Researcher: The target is the sigma subunit of an AP complex from Coleoidea. Its site combines helices, a strand and neighbouring loops.

Target: MLKFLLIINKAGRLRLSHYFEHHLQEDRSAMERDIVRHCLASDDKQCTFWEYRDFVVVYRKYVNLYLVAAVTSDENELAIYELMHNLLETLNVYFDKVSELDIIYNIDRVHVIIQEMFNTGYVMETSKNKALTSLRLLDTVKR

Starting minibinder, 68 residues: SKEFEKILEEIIKDLPEDQKEHLRRIYDFDVRYYTELYPDNPEEFDYSMRNLMEILRELSPHLLAANQ

Structure prediction before any mutation:
Amino acid sequence: MLKFLLIINKAGRLRLSHYFEHHLQEDRSAMERDIVRHCLASDDKQCTFWEYRDFVVVYRKYVNLYLVAAVTSDENELAIYELMHNLLETLNVYFDKVSELDIIYNIDRVHVIIQEMFNTGYVMETSKNKALTSLRLLDTVKR
Amino acid sequence: SKEFEKILEEIIKDLPEDQKEHLRRIYDFDVRYYTELYPDNPEEFDYSMRNLMEILRELSPHLLAANQ
Repeated sequence: MLKFLLIINKAGRLRLSHYFEHHLQEDRSAMERDIVRHCLASDDKQCTFWEYRDFVVVYRKYVNLYLVAAVTSDENELAIYELMHNLLETLNVYFDKVSELDIIYNIDRVHVIIQEMFNTGYVMETSKNKALTSLRLLDTVKR
Repeated sequence: SKEFEKILEEIIKDLPEDQKEHLRRIYDFDVRYYTELYPDNPEEFDYSMRNLMEILRELSPHLLAANQ
């Protein structure tokens, strides 16, 4: 299950937080700082995994951003990479080559894209097909 | 709530009206989003809204400079 997504810049600033569950840990700010610290320490890698508390944190670098997904430990590694690839592709289509400024200027739209792609944190093969359908719908509404 | 609304209006006060409307749209969305996410956790709601206010403070000078 996908628990949350973060977008962080190379200066360690949080650009977006998307949480799928209302039952979050009480020390969310400490958790986010720990994840940011790990991302900055991992900047020599394009992607990596690590365990944090009871979940797995997946990291992928894109230009000056870190895309971060937290998933339950029963999730397949290749499925997580596919998920993050699909999110990045969707953002690149919607924003015509997404930038940090696009994200922070359109936080509401980014939340909607994430919600449409991953509805309730569901991570399966059908999510890929939903992502393509949602992208076409968003392009129709975007005008 | 009213505290964050006052902070928002201070952040956007010098922007053109269309830019004010844009940042208010983002704010209104996040109020609804975090209200649904944290219905019984005002500390997490406040943390989330403070993070948004910091982002909007960063945005406002960029938008003002682009209009000059």

Modeller: All structures and outcomes here are computed, and none is measured. Each trial mutates the binder and is compared with the template, the best design so far.

Researcher: Binder Y33, in helix 2, rests against target H18 and H111 and hydrogen-bonds to the Y19 backbone. With Y33S, is predicted binding tightened or loosened?

Modeller: Greatly loosened in the prediction, with no reliable pose. Serine keeps a hydroxyl but probably lacks the reach and packing surface.

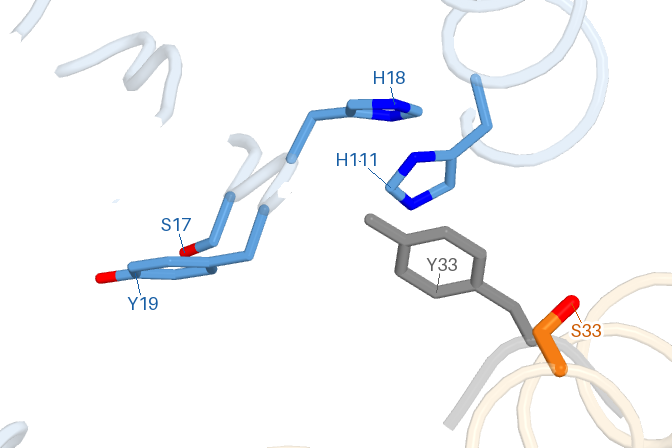
Y33S overlaid on the template's pose, old side chain gray and new orange, with target H18, Y19 and H111 in blue. These views use one predicted model apiece and draw its polar contacts as dashes; some don't hold up in repeat predictions, and the text doesn't count them.

Researcher: In helix 3, binder I55 touches target R15, I104 and I107, while L59 touches I104 and Y105. Does I55E+L59F outperform the template?

Modeller: No, it is predicted to do far worse, and its placement is uncertain. Burying a charge or crowding in a ring could each be responsible.

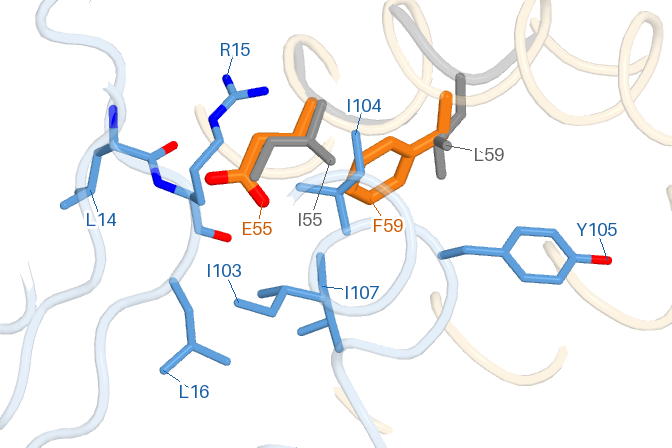
I55E+L59F on the template's pose, near target R15, I104, Y105 and I107.

Researcher: Binder H22 packs against target Y105, hydrogen-bonding to its backbone and side chain. Binder R25 forms a salt bridge with target D108, close to the like-charged R109. Is modelled binding gained or reduced with H22V+R25Q?

Modeller: Sharply reduced, with no dependable pose predicted. Valine's side chain cannot hydrogen-bond and glutamine is uncharged, so either loss may matter.

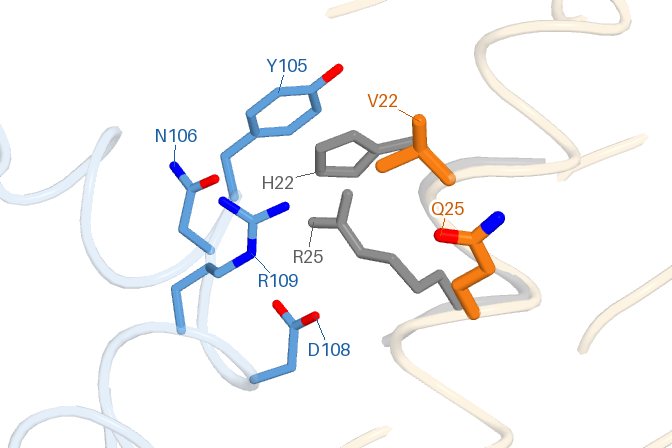
H22V+R25Q on the template's pose, near target Y105, D108 and R109.

Researcher: Does I55Q alone, at the contact with target R15, I104 and I107, tighten or loosen predicted binding?

Modeller: It loosens it, by the look of the model. Q55 hydrogen-bonds to R15 and touches R15 and I104, but loses I107. Binder H62 gains target L101, while binder Q19 and H22 each lose a hydrogen bond to Y105. Polar bonds seem a poor trade for hydrophobic packing here.

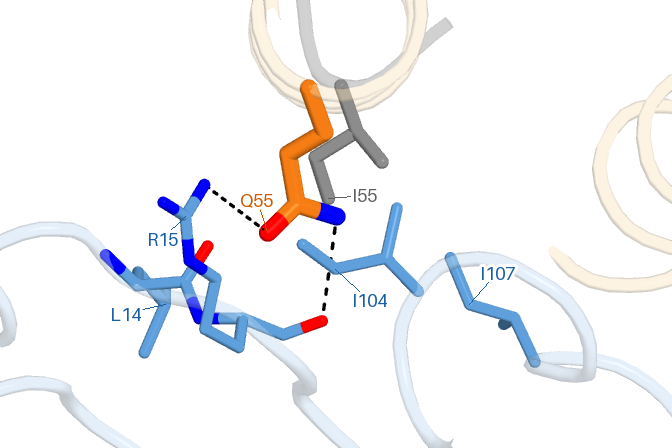
I55Q with target R15, I104 and I107.

Researcher: Binder L37 lies against target Y19. Is it correct that L37T outperforms the template?

Modeller: No, it is expected to fall far short, and no trustworthy pose emerges. The shorter threonine may cover Y19 poorly, and it is less suited to a helix.

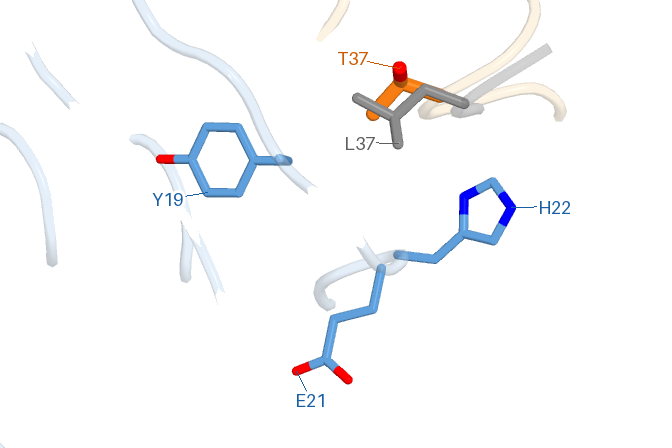
L37T with target Y19, E21 and H22.

Researcher: Binder Y47 touches target R28 and S29 and hydrogen-bonds to E32. Y33V+Y47F changes both it and the tyrosine meeting target H18, Y19 and H111. Is computed binding gained or reduced?

Modeller: Heavily reduced, with no clear pose computed. Losing the Y33 ring could suffice, as Y33S suggests, so the value of the Y47 hydroxyl stays unknown.

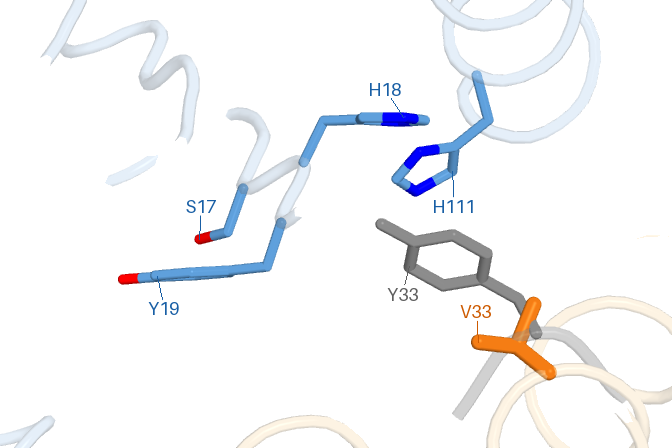
Y33V on the template's pose, near target H18, Y19 and H111.

Researcher: Binder E44 forms a salt bridge with target R28. With E44L, is predicted binding tightened or loosened?

Modeller: Much loosened, and the model cannot place the binder confidently. The likely cost is that leucine offers the arginine no opposite charge.

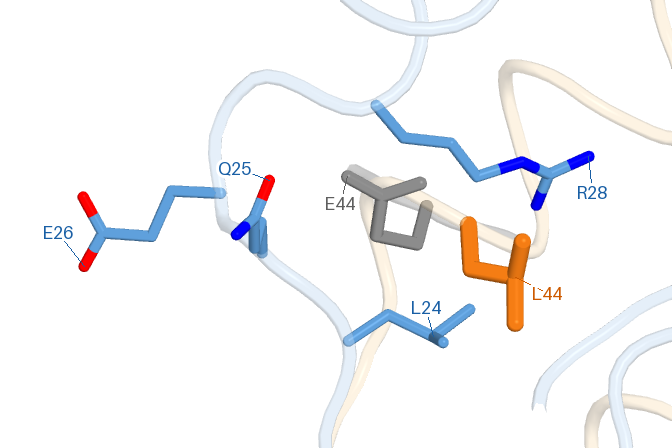
E44L on the template's pose, near target L24, Q25 and R28.

Researcher: Y33L puts leucine where tyrosine meets target H18, Y19 and H111. Does it outperform the template?

Modeller: No, it is predicted to underperform badly, without a reliable pose. Hydrophobicity alone seems insufficient, since leucine has neither the flat ring nor the hydroxyl.

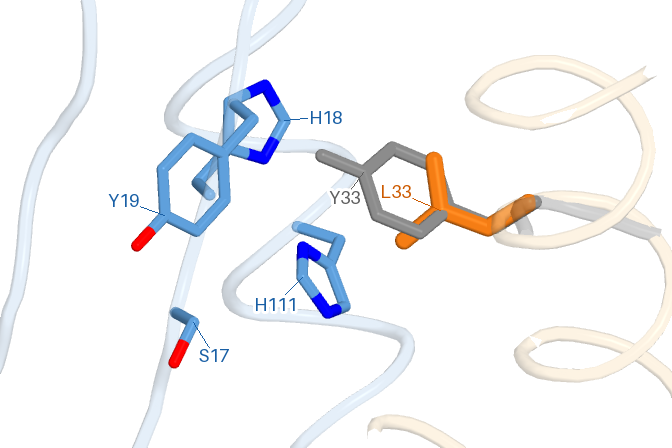
Y33L on the template's pose, near target H18, Y19 and H111.

Researcher: Binder N51 only grazes target E32, and A66 has no lasting target contact. Is modelled binding gained or reduced with N51H+A66Q?

Modeller: Gained, by a large predicted margin, and this becomes the template. H51 packs against target L14 and hydrogen-bonds to its backbone, while binder H62 picks up target L101. Q66 makes no consistent contact. Histidine's added reach is a plausible explanation, but neither mutation is tested alone.

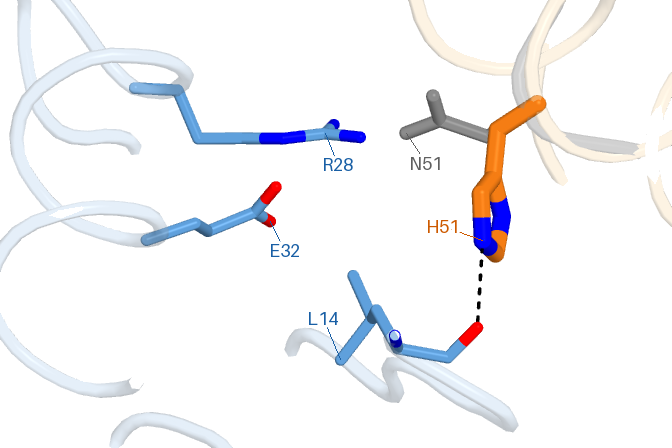
N51H with target L14, R28 and E32.

Researcher: On this template, E44N replaces the salt-bridge partner of target R28. Is predicted binding tightened or loosened?

Modeller: Greatly loosened, by the look of it. The modelled binder takes a different pose, with N44 just brushing target V63. The salt bridge may help set its orientation.

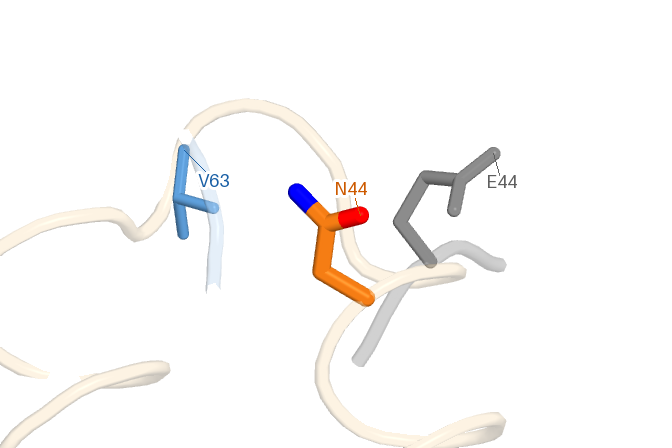
E44N near target V63, with the template laid onto the variant's pose.

Researcher: Binder S48 also hydrogen-bonds to target R28. Does S48D outperform the template?

Modeller: No, it is computed to be far worse, with uncertain placement. Although an acid can pair with arginine, aspartate may be too bulky here or repel binder E44.

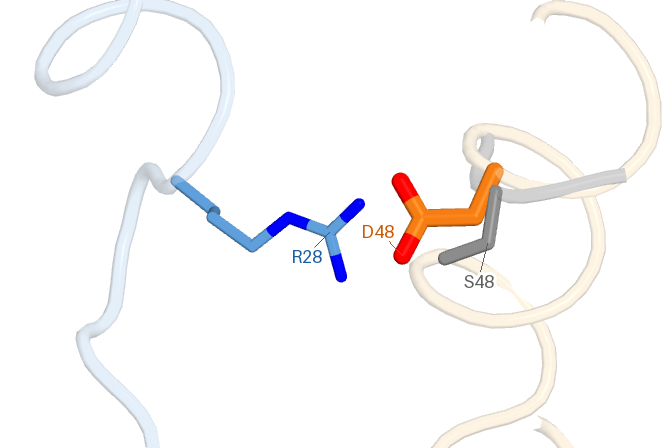
S48D on the template's pose, near target R28.

Researcher: E44M+Y47R replaces that salt-bridging glutamate and the tyrosine lying along target R28, S29 and E32. Is predicted binding gained or reduced?

Modeller: Steeply reduced, with no convincing pose modelled. Removing an acid and adding a positive charge beside R28 could both hurt.

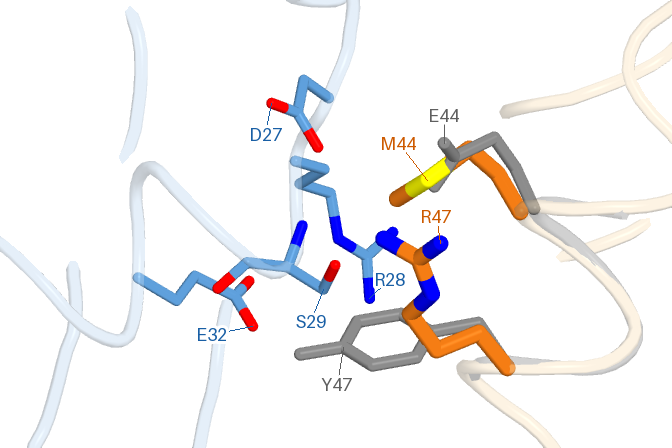
E44M+Y47R on the template's pose, near target R28, S29 and E32.

Researcher: Binder H62 leans on target L101. Is it correct that H62Y outperforms the template?

Modeller: Yes, it is predicted to do better, and it is carried forward with N51H+A66Q. Y62 touches the same leucine, so the contacts alone don't explain the gain. Perhaps the larger ring covers it better.

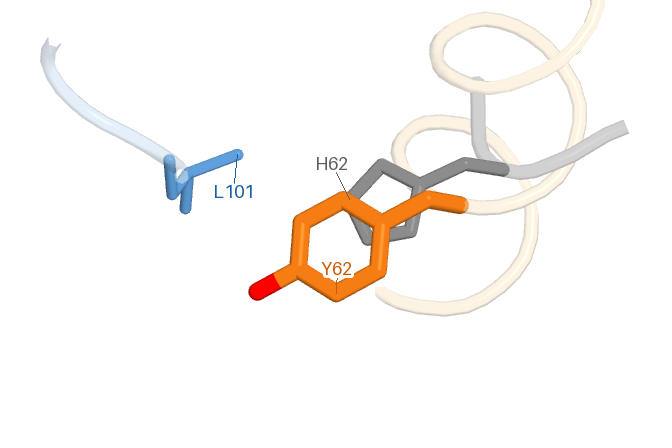
H62Y with target L101.

Researcher: Binder L37 now touches target Y19, E21 and L24, and binder L63 touches Y105. Is modelled binding gained or reduced with L37K+L63F?

Modeller: Strongly reduced in the prediction. K37 keeps Y19 and hydrogen-bonds to its backbone, but loses E21 and L24. F63 still meets Y105, and binder Y33 gains a hydrogen bond to target H18. Lost leucine packing or phenylalanine's bulk may be the cost.

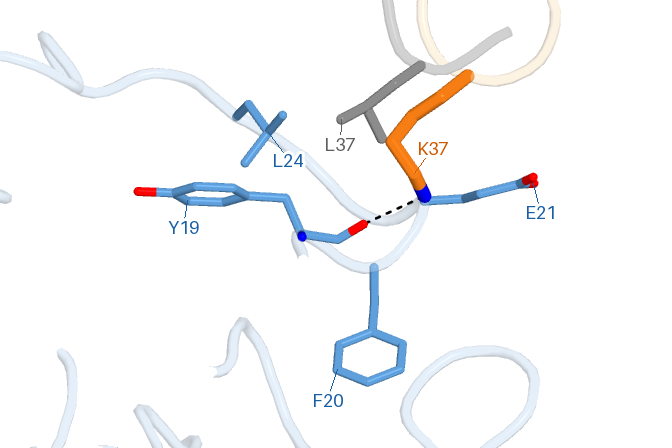
L37K with target Y19, E21 and L24.

Researcher: L37K+E44N changes the same leucine along with the glutamate paired to target R28. Is predicted binding tightened or loosened?

Modeller: Seemingly neither in the model, so the template stays. K37 again packs against Y19 and bonds to its backbone. N44 hydrogen-bonds to target R28 and the H23 backbone, and both it and binder Y47 touch target Q25. Binder Y33 trades its Y19 hydrogen bond for one to H18, and binder Y38 loses target L24. The new contacts may offset the losses.

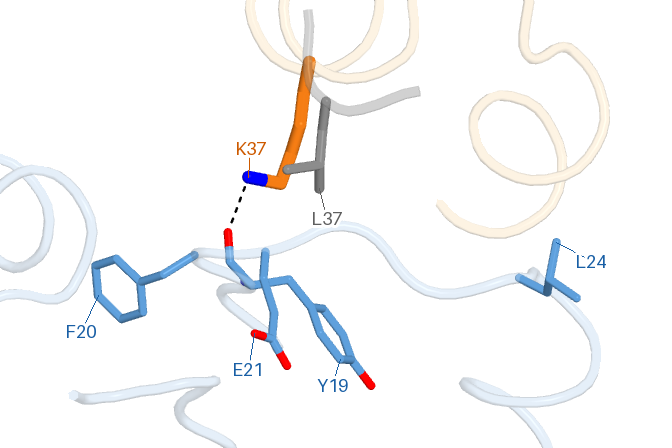
L37K beside target Y19, F20, E21 and L24.

Researcher: Does E44N alone, again replacing the partner of target R28, outperform this template?

Modeller: No, it is predicted to underperform by far. The pose shifts, and N44 scarcely reaches target Q25 and R28. Binder R25 parts from target D108 and R109, and binder L37 from target L24. Comparison with the paired variant suggests that K37 compensates for N44, perhaps by holding a pose in which asparagine can bond.

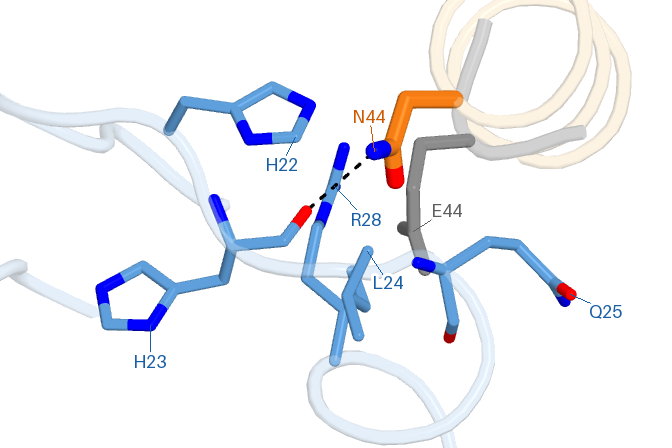
E44N with target H23, L24, Q25 and R28.

Researcher: Which design is best overall?

Modeller: The one carrying N51H+H62Y+A66Q, predicted to be far better than the start, with a confidently modelled interface.

Final sequence: SKEFEKILEEIIKDLPEDQKEHLRRIYDFDVRYYTELYPDNPEEFDYSMRHLMEILRELSPYLLAQNQ

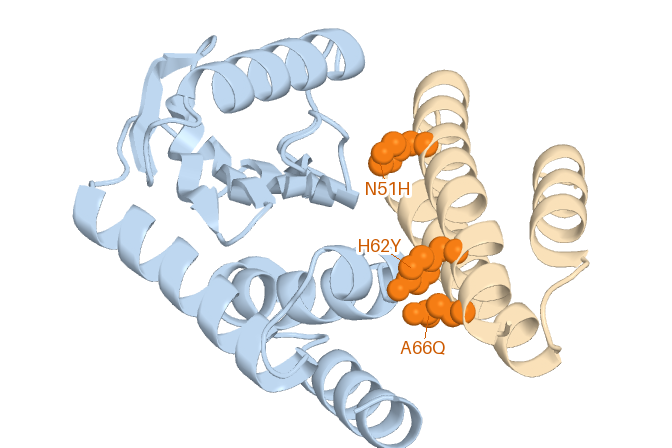
The final complex, target pale blue and binder pale orange, with the N51H+H62Y+A66Q side chains as orange spheres.

Researcher: What does this target want from a binder?

Modeller: In helix 2, the predictions favor tyrosine at 33, with its ring against target H18 and H111 and a hydrogen bond to Y19, and leucine at 37. In helix 3, they favor glutamate at 44 and a small serine at 48 facing target R28, hydrophobic isoleucine at 55 against I104 and I107, tyrosine at 62 over L101, and probably histidine at 51 beside L14.

Binder H22, L59 and L63 around target Y105, binder R25 at D108 and binder Y47 at E32 also look worth keeping, though they are changed only in pairs. The predictions disfavor smaller, nonaromatic residues at 33, threonine at 37, aspartate at 48, polar residues at 55, and removing the charge at 44 without compensating contacts.